# Mutating an antibody against a bacterial OB domain-containing protein

The target is a bacterial OB domain-containing protein: MLLEGEISEINTPPNKADQFRELSIWIPETEEHVELTCFMHEVQKAGLEEGSKISIKIEKKFDIDSLTRDLLKPQ

The starting antibody Fv, numbered sequentially along its heavy (HC) and light (LC) chains: VH: EVQLVESGGGLVQPKGSLKLSCATSGFTFSDYKMHWVRQAPGKDLEWVARILISKHGAATYYAASVKDRITISRDDSQSMLYLEMNSLRSEDTAMYYCVREDHVGIMSYLDFWGQGTTLTVSS VL: EIQMTQTTSSLSASLGDRVTISCRASQDVGNDVNWYQQQPDGAVKLLIYYASNLHSGVPSRFSGSGSGTDYSLTITNLEQEDIATYFCQQKNSNTITFGGGTKLEIK

Folding the sequences together gives this model.
């Protein structure tokens, strides 16, 4: 699932400013803000700022125990 | 030239209502977050409210002291910022400033302030 | 919410002096601190943003420094026009807090 967004705010978390930034991301399709904490070095590396257009990809991950159970089923 | 001109202040009775206006010019108003900041006579600056750009749903944020009594709004077509205040109290007596927020990268700041308009809530 | 404390409420100095105005945050704010000048007539302008960056048009005799919880505004070669009240400010998430201000008077 892919959501298109735009960064509306970048905030500095108290006591963790050298490690993290708090992103507020506006999602026009759902008319909501999504709040994410990101590593400061990734924000800098990607050049993220207010107004940056971004996409959020949500993917289901299969756990290994579930796959093992399915492979061992009778049939 | 960036200009922010507040108006609509005056003398109001307790529990009354008032709507402040800020006429802006010299910049693309719709690109900027906006604030109201107030200062009671002889007191500190107190942030009151902020509003994001309409592209981001014009989301609003309020100081705890004024929550539920105050509404910030914007009209991008007329380049106007508003502050509607209800249930006024004596502690709302202050100079009210219209303020623009800008940013460079991750750094944000309040770069232009209007001259202010005075609200006095009678005793 | 983060508190911004300016313990010195007023300060007197002579023309040409160097003064330092201090601001302490209740928590580490990662240099996300701005400084404002309010003149006696009430006019407010931005001086310094993000602890140490000089805003366009501000004289170079103003400077900002600090990190963590402790921040300072320094004014060198004081001039008569520097009679004003100076406020620090921070933004955390969705709220904004100002310091109590330091009023500067010239002897």
């Amino acid at each position: 699932m892919l959501l298109e967004g735009e960064i509306s705010e970048i905030n500095t978390p108290p006591n963790k400013a050298d490690q993290f930034r708090e992103l507020s991301i506006w999602i026009p399709e759902t008319e909501e803000h999504v709040e994410l904490t990101c590593f400061m070095h990734e924000v800098q590396k990607a050049g993220l700022e207010e107004g940056s257009k971004i996409s959020i990809k949500i993917e289901k991950k299969f756990d290994i125990d579930s796959l093992t159970r399915d492979l061992l089923k009778p049939q | 030239e960036v200009q922010l001109v507040e108006s609509g202040g005056g003398l109001v009775q307790p529990k009354g209502s008032l709507k402040l206006s800020c006429a802006t010019s010299g910049f693309t108003f719709s690109d900027y977050k906006m604030h109201w900041v107030r200062q009671a006579p002889g007191k500190d600056l107190e942030w009151v409210a902020r509003i994001l750009i309409s592209k981001h749903g014009a989301a609003t944020y309020y100081a705890a002291s004024v929550k539920d009594r105050i509404t910030i709004s914007r009209d991008d077509s007329q380049s106007m910022l508003y502050l509607e205040m209800n249930s006024l109290r004596s502690e709302d007596t202050a100079m009210y400033y219209c303020v623009r927020e800008d940013h460079v990268g991750i750094m944000s700041y309040l770069d232009f302030w209007g001259q202010g308009t005075t609200l006095t809530v009678s005793s | 919410e983060i508190q911004m404390t300016q313990t010195t409420s007023s300060l007197s100095a002579s023309l040409g002096d160097r003064v330092t105005i201090s601001c302490r945050a209740s928590q580490d704010v990662g240099n996300d601190v701005n400084w404002y000048q309010q003149q006696p007539d009430g006019a407010v302008k931005l001086l310094i943003y993000y602890a140490s960056n000089l805003h366009s048009g501000v004289p170079s005799r103003f400077s900002g420094s600090g990190s963590g919880t402790d921040y300072s505004l320094t004014i060198t070669n004081l001039e008569q026009e520097d009679i004003a009240t100076y406020f620090c400010q921070q933004k955390n998430s969705n709220t904004i807090t100002f310091g109590g201000g330091t009023k500067l008077e010239i002897k």

All structures and binding changes here are computed predictions, not measurements.

## Design 1: HC Leu52Phe, LC Ser93Asp

Problem: Are phenylalanine in place of HC Leu52 and aspartate in place of LC Ser93 likely to harm binding?

Solution: No, they are predicted to be neutral. HC Phe52 extends its packing from target Glu9 to Ser8 and His33. LC Asp93 loses hydrogen bonds to target Asn11 and Glu22 and faces the latter's negative charge. The effects may cancel, and the starting design remains the current lead.

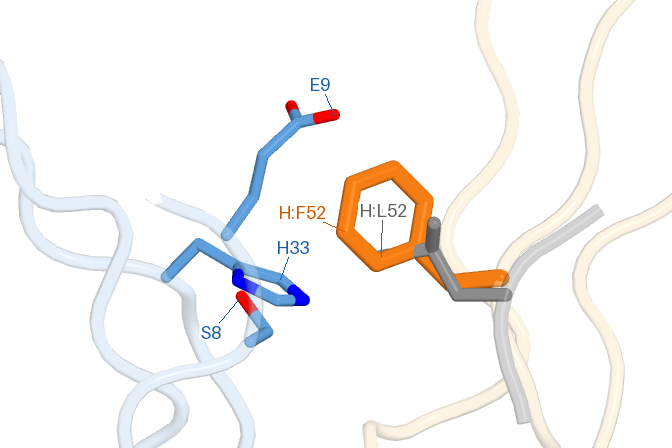
HC Leu52Phe (old side chain gray, new orange) beside target Ser8, Glu9 and His33 (blue). These views use one predicted model apiece and draw its polar contacts as dashes; the text goes by what most predictions agree on, which may be fewer bonds.

## Design 2: LC Asp32Lys, LC Asn92Phe

Problem: Do lysine in place of LC Asp32 and phenylalanine in place of LC Asn92 leave binding intact?

Solution: No, predicted binding is badly impaired. In the current lead, LC Asp32 hydrogen-bonds to target Thr12 and LC Asn92 rests against target Pro14. The variant cannot be placed reliably, so its contacts offer no explanation.

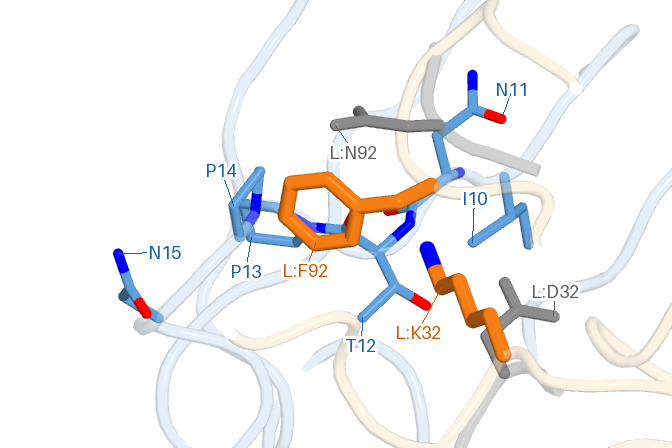
LC Asp32Lys and Asn92Phe, overlaid on the lead's pose, with target Thr12, Pro14 and neighbours.

## Design 3: HC Lys33Ser, HC Leu52Ser

Problem: With serine in place of both HC Lys33 and HC Leu52, is the design better, worse or tied?

Solution: Far worse, by prediction, with no trustworthy bound structure. Serines could hardly reproduce the lysine's salt bridges to target Glu9 and Glu50 or the leucine's packing against Glu9. Either loss might be responsible.

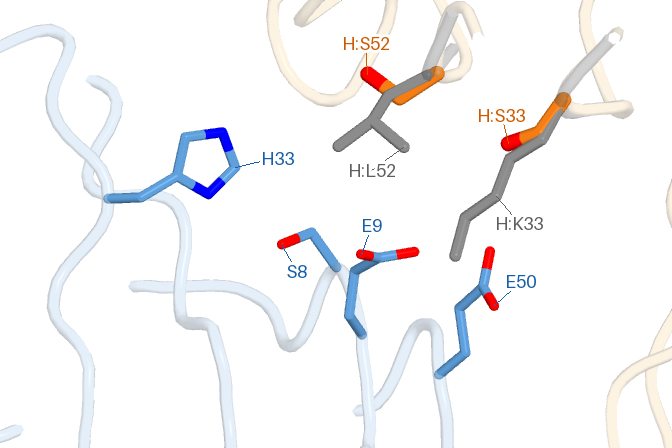
HC Lys33Ser and Leu52Ser, overlaid on the lead's pose, with target Ser8, Glu9, His33 and Glu50.

## Design 4: LC Asn92Val

Problem: Is valine in place of LC Asn92 bad news for binding?

Solution: No, the prediction is good news. Asparagine touches target Pro14, while valine lies against both Thr12 and Pro14, whose nonpolar carbons probably suit it. Elsewhere, HC Ile106 picks up target Gln44, though LC Ile2 and Gln27 stop packing against Pro14. This becomes the current lead.

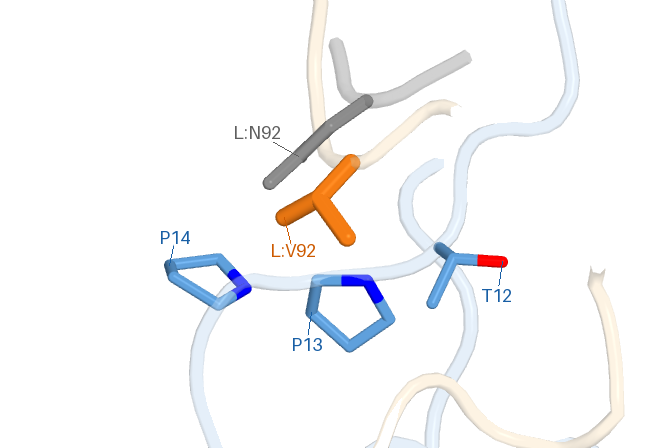
LC Asn92Val with target Thr12, Pro13 and Pro14.

## Design 5: HC Gly57Arg

Problem: Is arginine in place of HC Gly57 likely to harm binding?

Solution: Yes, harm is predicted. Glycine only grazes target Trp26, whereas arginine leans on it and forms a salt bridge with target Glu31. LC Ser93 loses its hydrogen bond to target Glu22, but the contacts do not clearly explain the decline.

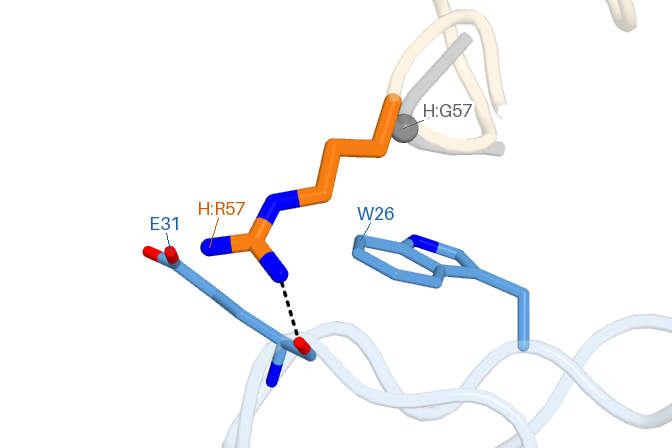
HC Gly57Arg with target Trp26 and Glu31.

## Design 6: HC Arg50Leu, LC Lys91Pro

Problem: Do leucine in place of HC Arg50 and proline in place of LC Lys91 leave binding intact?

Solution: No, they impair modelled binding. Both original residues form salt bridges with target Glu9, and both bridges vanish, along with the lysine's hydrogen bond to target Asn11. Removing positive partners from that acid is a plausible cause, though each mutation's share is unknown.

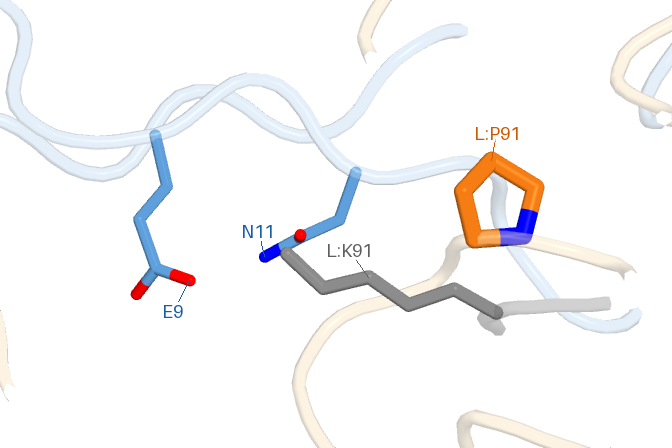
LC Lys91Pro with target Glu9 and Asn11.

## Design 7: HC Tyr32His, LC Val29Ala

Problem: Better, worse or a tie for histidine in place of HC Tyr32 with alanine in place of LC Val29?

Solution: Better, as computed, although the contacts do not show why. Neither residue at HC 32 consistently touches the target, and LC 29 just brushes target Thr12 and Ala17 before and after. Both mutations join LC Val92 in the current lead.

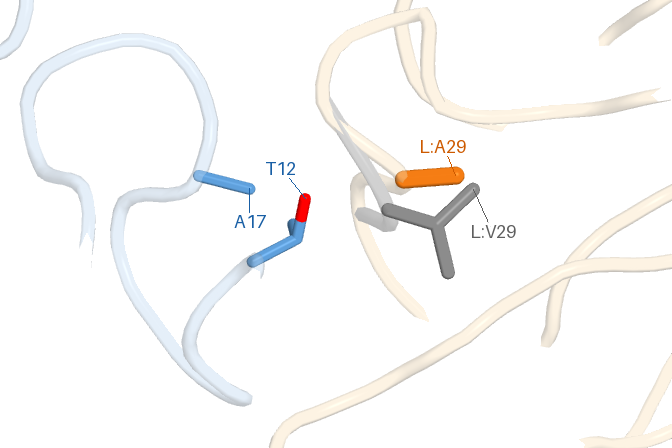
LC Val29Ala with target Thr12 and Ala17.

## Design 8: LC Gly30Glu, LC Lys91Asn

Problem: Are glutamate in place of LC Gly30 and asparagine in place of LC Lys91 bad news for binding?

Solution: Yes, the prediction is very bad news, and the binding mode is uncertain. The glycine's backbone normally hydrogen-bonds to target Arg21, which a side chain could disturb. Asparagine also lacks the charge that pairs the lysine with target Glu9.

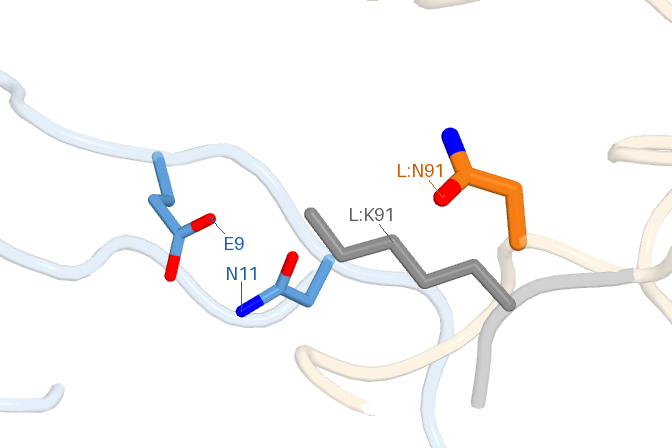
LC Lys91Asn, overlaid on the lead's pose, with target Glu9 and Asn11.

## Design 9: LC Gly30Ile, LC Ser93Glu

Problem: Are isoleucine in place of LC Gly30 and glutamate in place of LC Ser93 likely to be harmful?

Solution: Yes, severe harm is predicted. LC Ile30 trades the backbone bond to target Arg21 for packing against Ala17, Asp18 and Met40, while HC Ile106 loses target Met40 and Gln44. LC Glu93 replaces a hydrogen bond to target Glu22 with like charge. Design 1 tolerates a similar charge, so crowding at LC 30 may matter more.

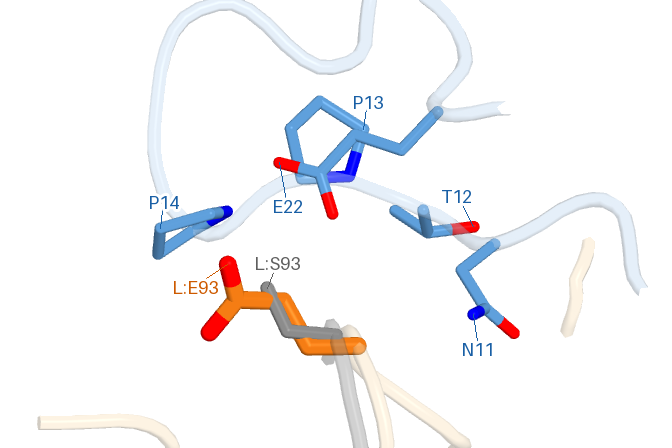
LC Ser93Glu with target Thr12, Pro14 and Glu22.

## Design 10: LC Asp32Asn

Problem: Does asparagine in place of LC Asp32 leave binding intact?

Solution: No, predicted binding weakens. Asparagine keeps the hydrogen bond to target Thr12 but no longer packs against it. Backbone bonds from HC His56 to target His33 and HC Gly105 to target Glu49 also disappear, suggesting that even this conservative swap shifts the fit.

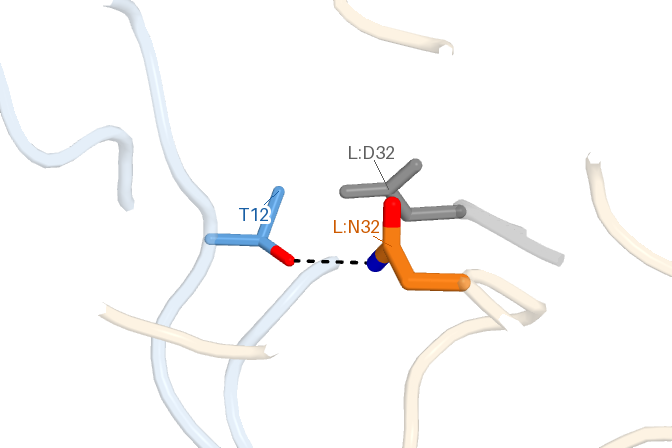
LC Asp32Asn with target Thr12.

## Design 11: HC Gly105His, LC Asp32Leu

Problem: With histidine in place of HC Gly105 and leucine in place of LC Asp32, is the design better, worse or tied?

Solution: Much worse in the model. HC 105 still hydrogen-bonds to target Glu49, now through its side chain. Leucine touches target Thr12 but cannot supply aspartate's hydrogen bond, and HC Ile106 loses target Met40 and Gln44. Either mutation could be behind the drop.

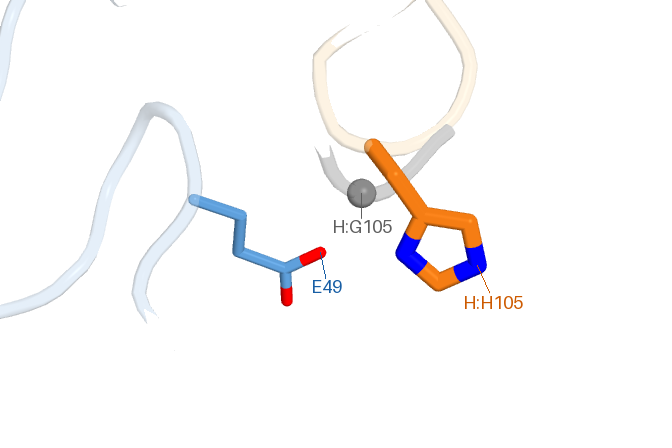
HC Gly105His with target Glu49.

## Design 12: LC Lys91Met

Problem: Is methionine in place of LC Lys91 bad news for binding?

Solution: Yes, it is expected to be. Methionine is about lysine's size but uncharged, and only skims target Asn11 and Thr12. This single mutation suggests that the lost salt bridge to target Glu9 and hydrogen bond to Asn11 are what make lysine valuable.

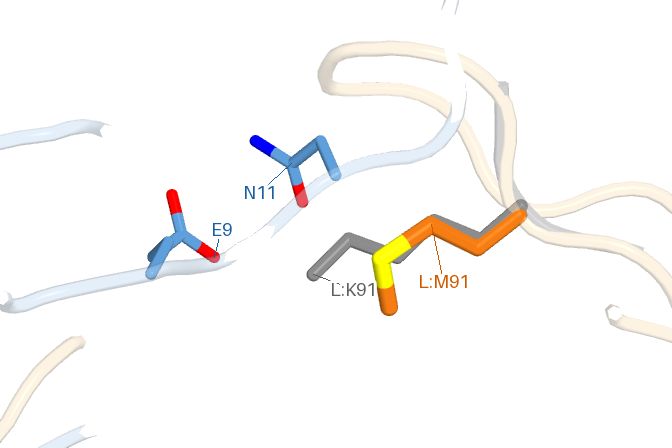
LC Lys91Met with target Glu9 and Asn11.

## Design 13: HC Gly57Leu

Problem: Is leucine in place of HC Gly57 likely to harm binding?

Solution: Yes, computed binding falls. Leucine turns a glancing contact with target Trp26 into packing, while neighbouring HC His56 trades packing against target Glu6 for His33. Since arginine also loses ground here, bulk itself may disturb this loop.

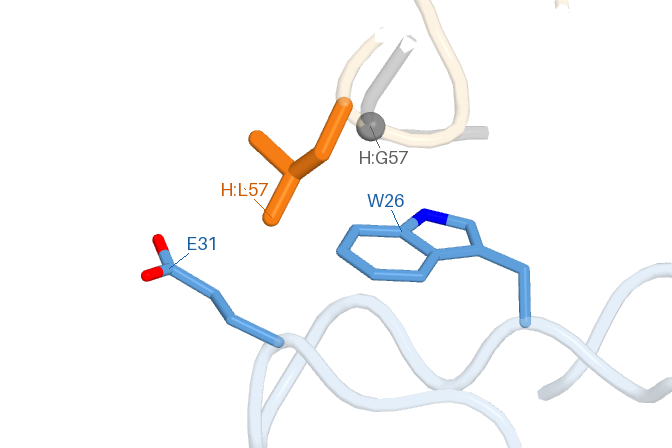
HC Gly57Leu with target Trp26 and Glu31.

## Design 14: LC Gly30Asn, LC Lys91Glu

Problem: Do asparagine in place of LC Gly30 and glutamate in place of LC Lys91 leave binding intact?

Solution: No, predicted binding drops sharply, and no dependable complex emerges. Glutamate would presumably repel target Glu9 where lysine attracts it, and asparagine may upset the backbone bond to target Arg21.

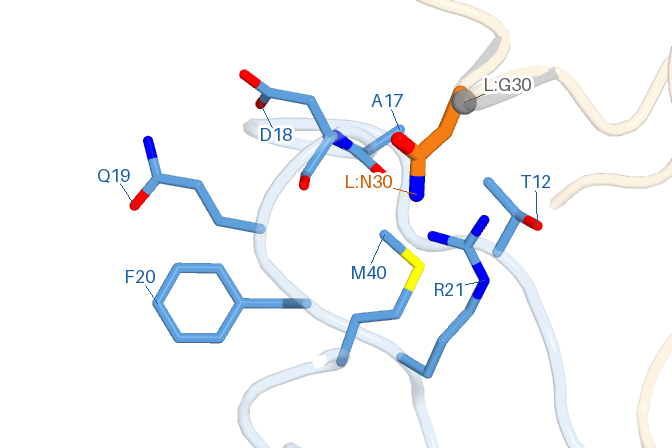
LC Gly30Asn, overlaid on the lead's pose, with target Ala17, Asp18, Arg21 and neighbours.

## Design 15: HC Lys55Ser

Problem: Better, worse or a tie for serine in place of HC Lys55?

Solution: A predicted tie, so the current lead stays. Serine gives up the packing and salt bridge with target Glu6 but keeps the backbone hydrogen bond to target Trp26. This particular bridge apparently contributes little.

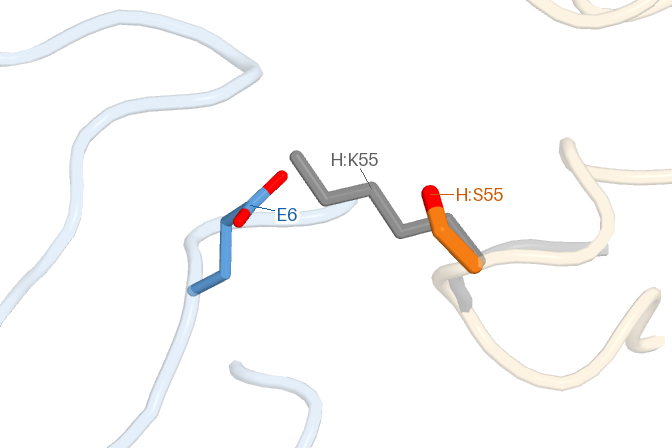
HC Lys55Ser with target Glu6.

## Design 16: LC Gly30Leu

Problem: Is leucine in place of LC Gly30 bad news for binding?

Solution: Yes, modelled binding is far worse. Leucine presses against target Thr12, Asp18 and Arg21 but forfeits the backbone bond to Arg21. Heavy-chain contacts with target Glu9 and Glu49 suffer too. Glycine probably allows a close approach or loop shape that a larger residue prevents.

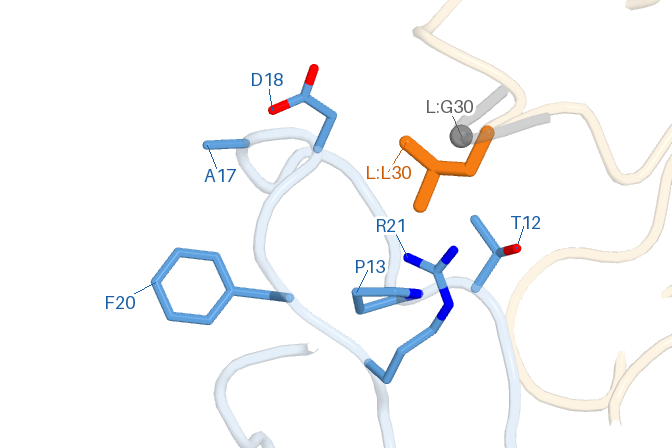
LC Gly30Leu with target Thr12, Asp18, Arg21 and neighbours.

## Design 17: LC Gly30Asp, LC Tyr50Asn

Problem: Are aspartate in place of LC Gly30 and asparagine in place of LC Tyr50 likely to be harmful?

Solution: Yes, weaker binding is predicted. Both original residues hydrogen-bond to target Arg21. LC Asp30 forms a salt bridge with it instead and touches target Ala17 and Asp18, while LC Asn50 makes no lasting contact. The new bridge seems insufficient compensation.

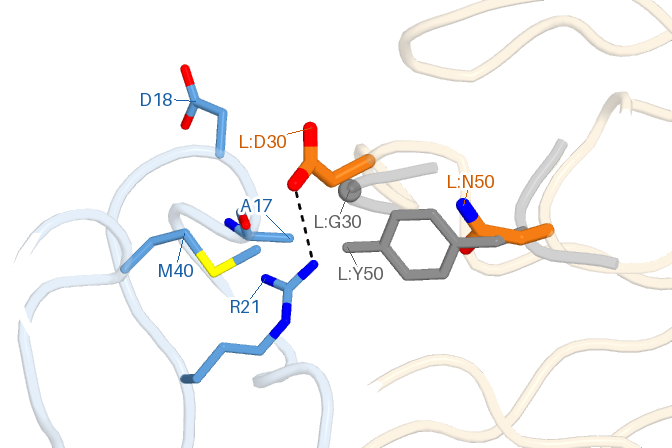
LC Gly30Asp and Tyr50Asn with target Ala17, Asp18, Arg21 and Met40.

## Design 18: LC Asp28Ser

Problem: Does serine in place of LC Asp28 leave binding intact?

Solution: Yes, predicted binding is essentially untouched. Serine replaces a like-charge encounter with target Asp18 with a hydrogen bond, but HC Ile106 loses target Gln44, perhaps offsetting the gain. The mutation is not kept.

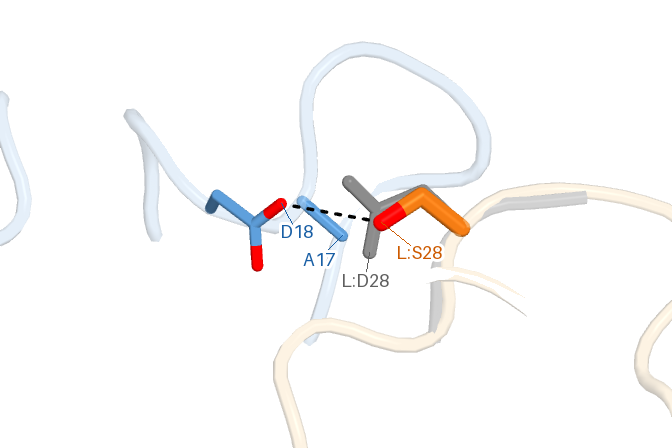
LC Asp28Ser with target Ala17 and Asp18.

## What this target wants

Design 7 is the overall best, predicted to bind far better than the start. It carries valine in place of LC Asn92, histidine in place of HC Tyr32 and alanine in place of LC Val29.

Its sequence: VH: EVQLVESGGGLVQPKGSLKLSCATSGFTFSDHKMHWVRQAPGKDLEWVARILISKHGAATYYAASVKDRITISRDDSQSMLYLEMNSLRSEDTAMYYCVREDHVGIMSYLDFWGQGTTLTVSS VL: EIQMTQTTSSLSASLGDRVTISCRASQDAGNDVNWYQQQPDGAVKLLIYYASNLHSGVPSRFSGSGSGTDYSLTITNLEQEDIATYFCQQKVSNTITFGGGTKLEIK

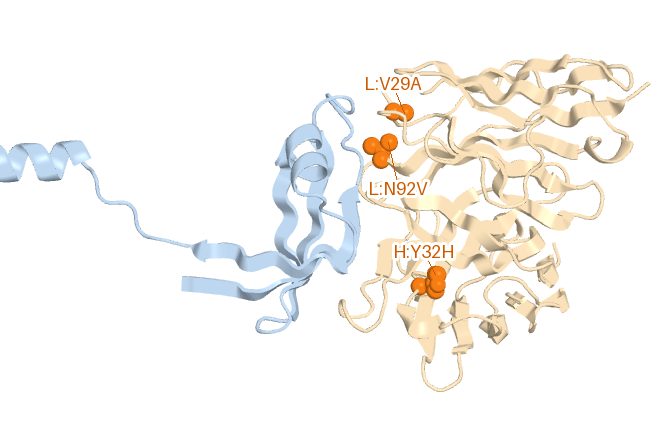
The final complex, with the target pale blue, the binder pale orange and the mutated side chains as orange spheres.

The predictions favor positive side chains around target Glu9, supplied by HC Lys33, HC Arg50 and LC Lys91, though only the last is tested alone. Along target Thr12 and Pro14, they favor aspartate at LC 32 and a compact nonpolar valine at LC 92. The best design also holds target Arg21 through LC Tyr50 and the LC Gly30 backbone, and sets hydrophobic HC Ile106 against target Ile10, Met40 and Gln44.

The predictions argue against removing positive charge near target Glu9 and against replacing the glycines at LC 30 and HC 57, even when a larger residue adds contacts. HC 55 and LC 28 look more forgiving, as each accepts serine with little predicted change.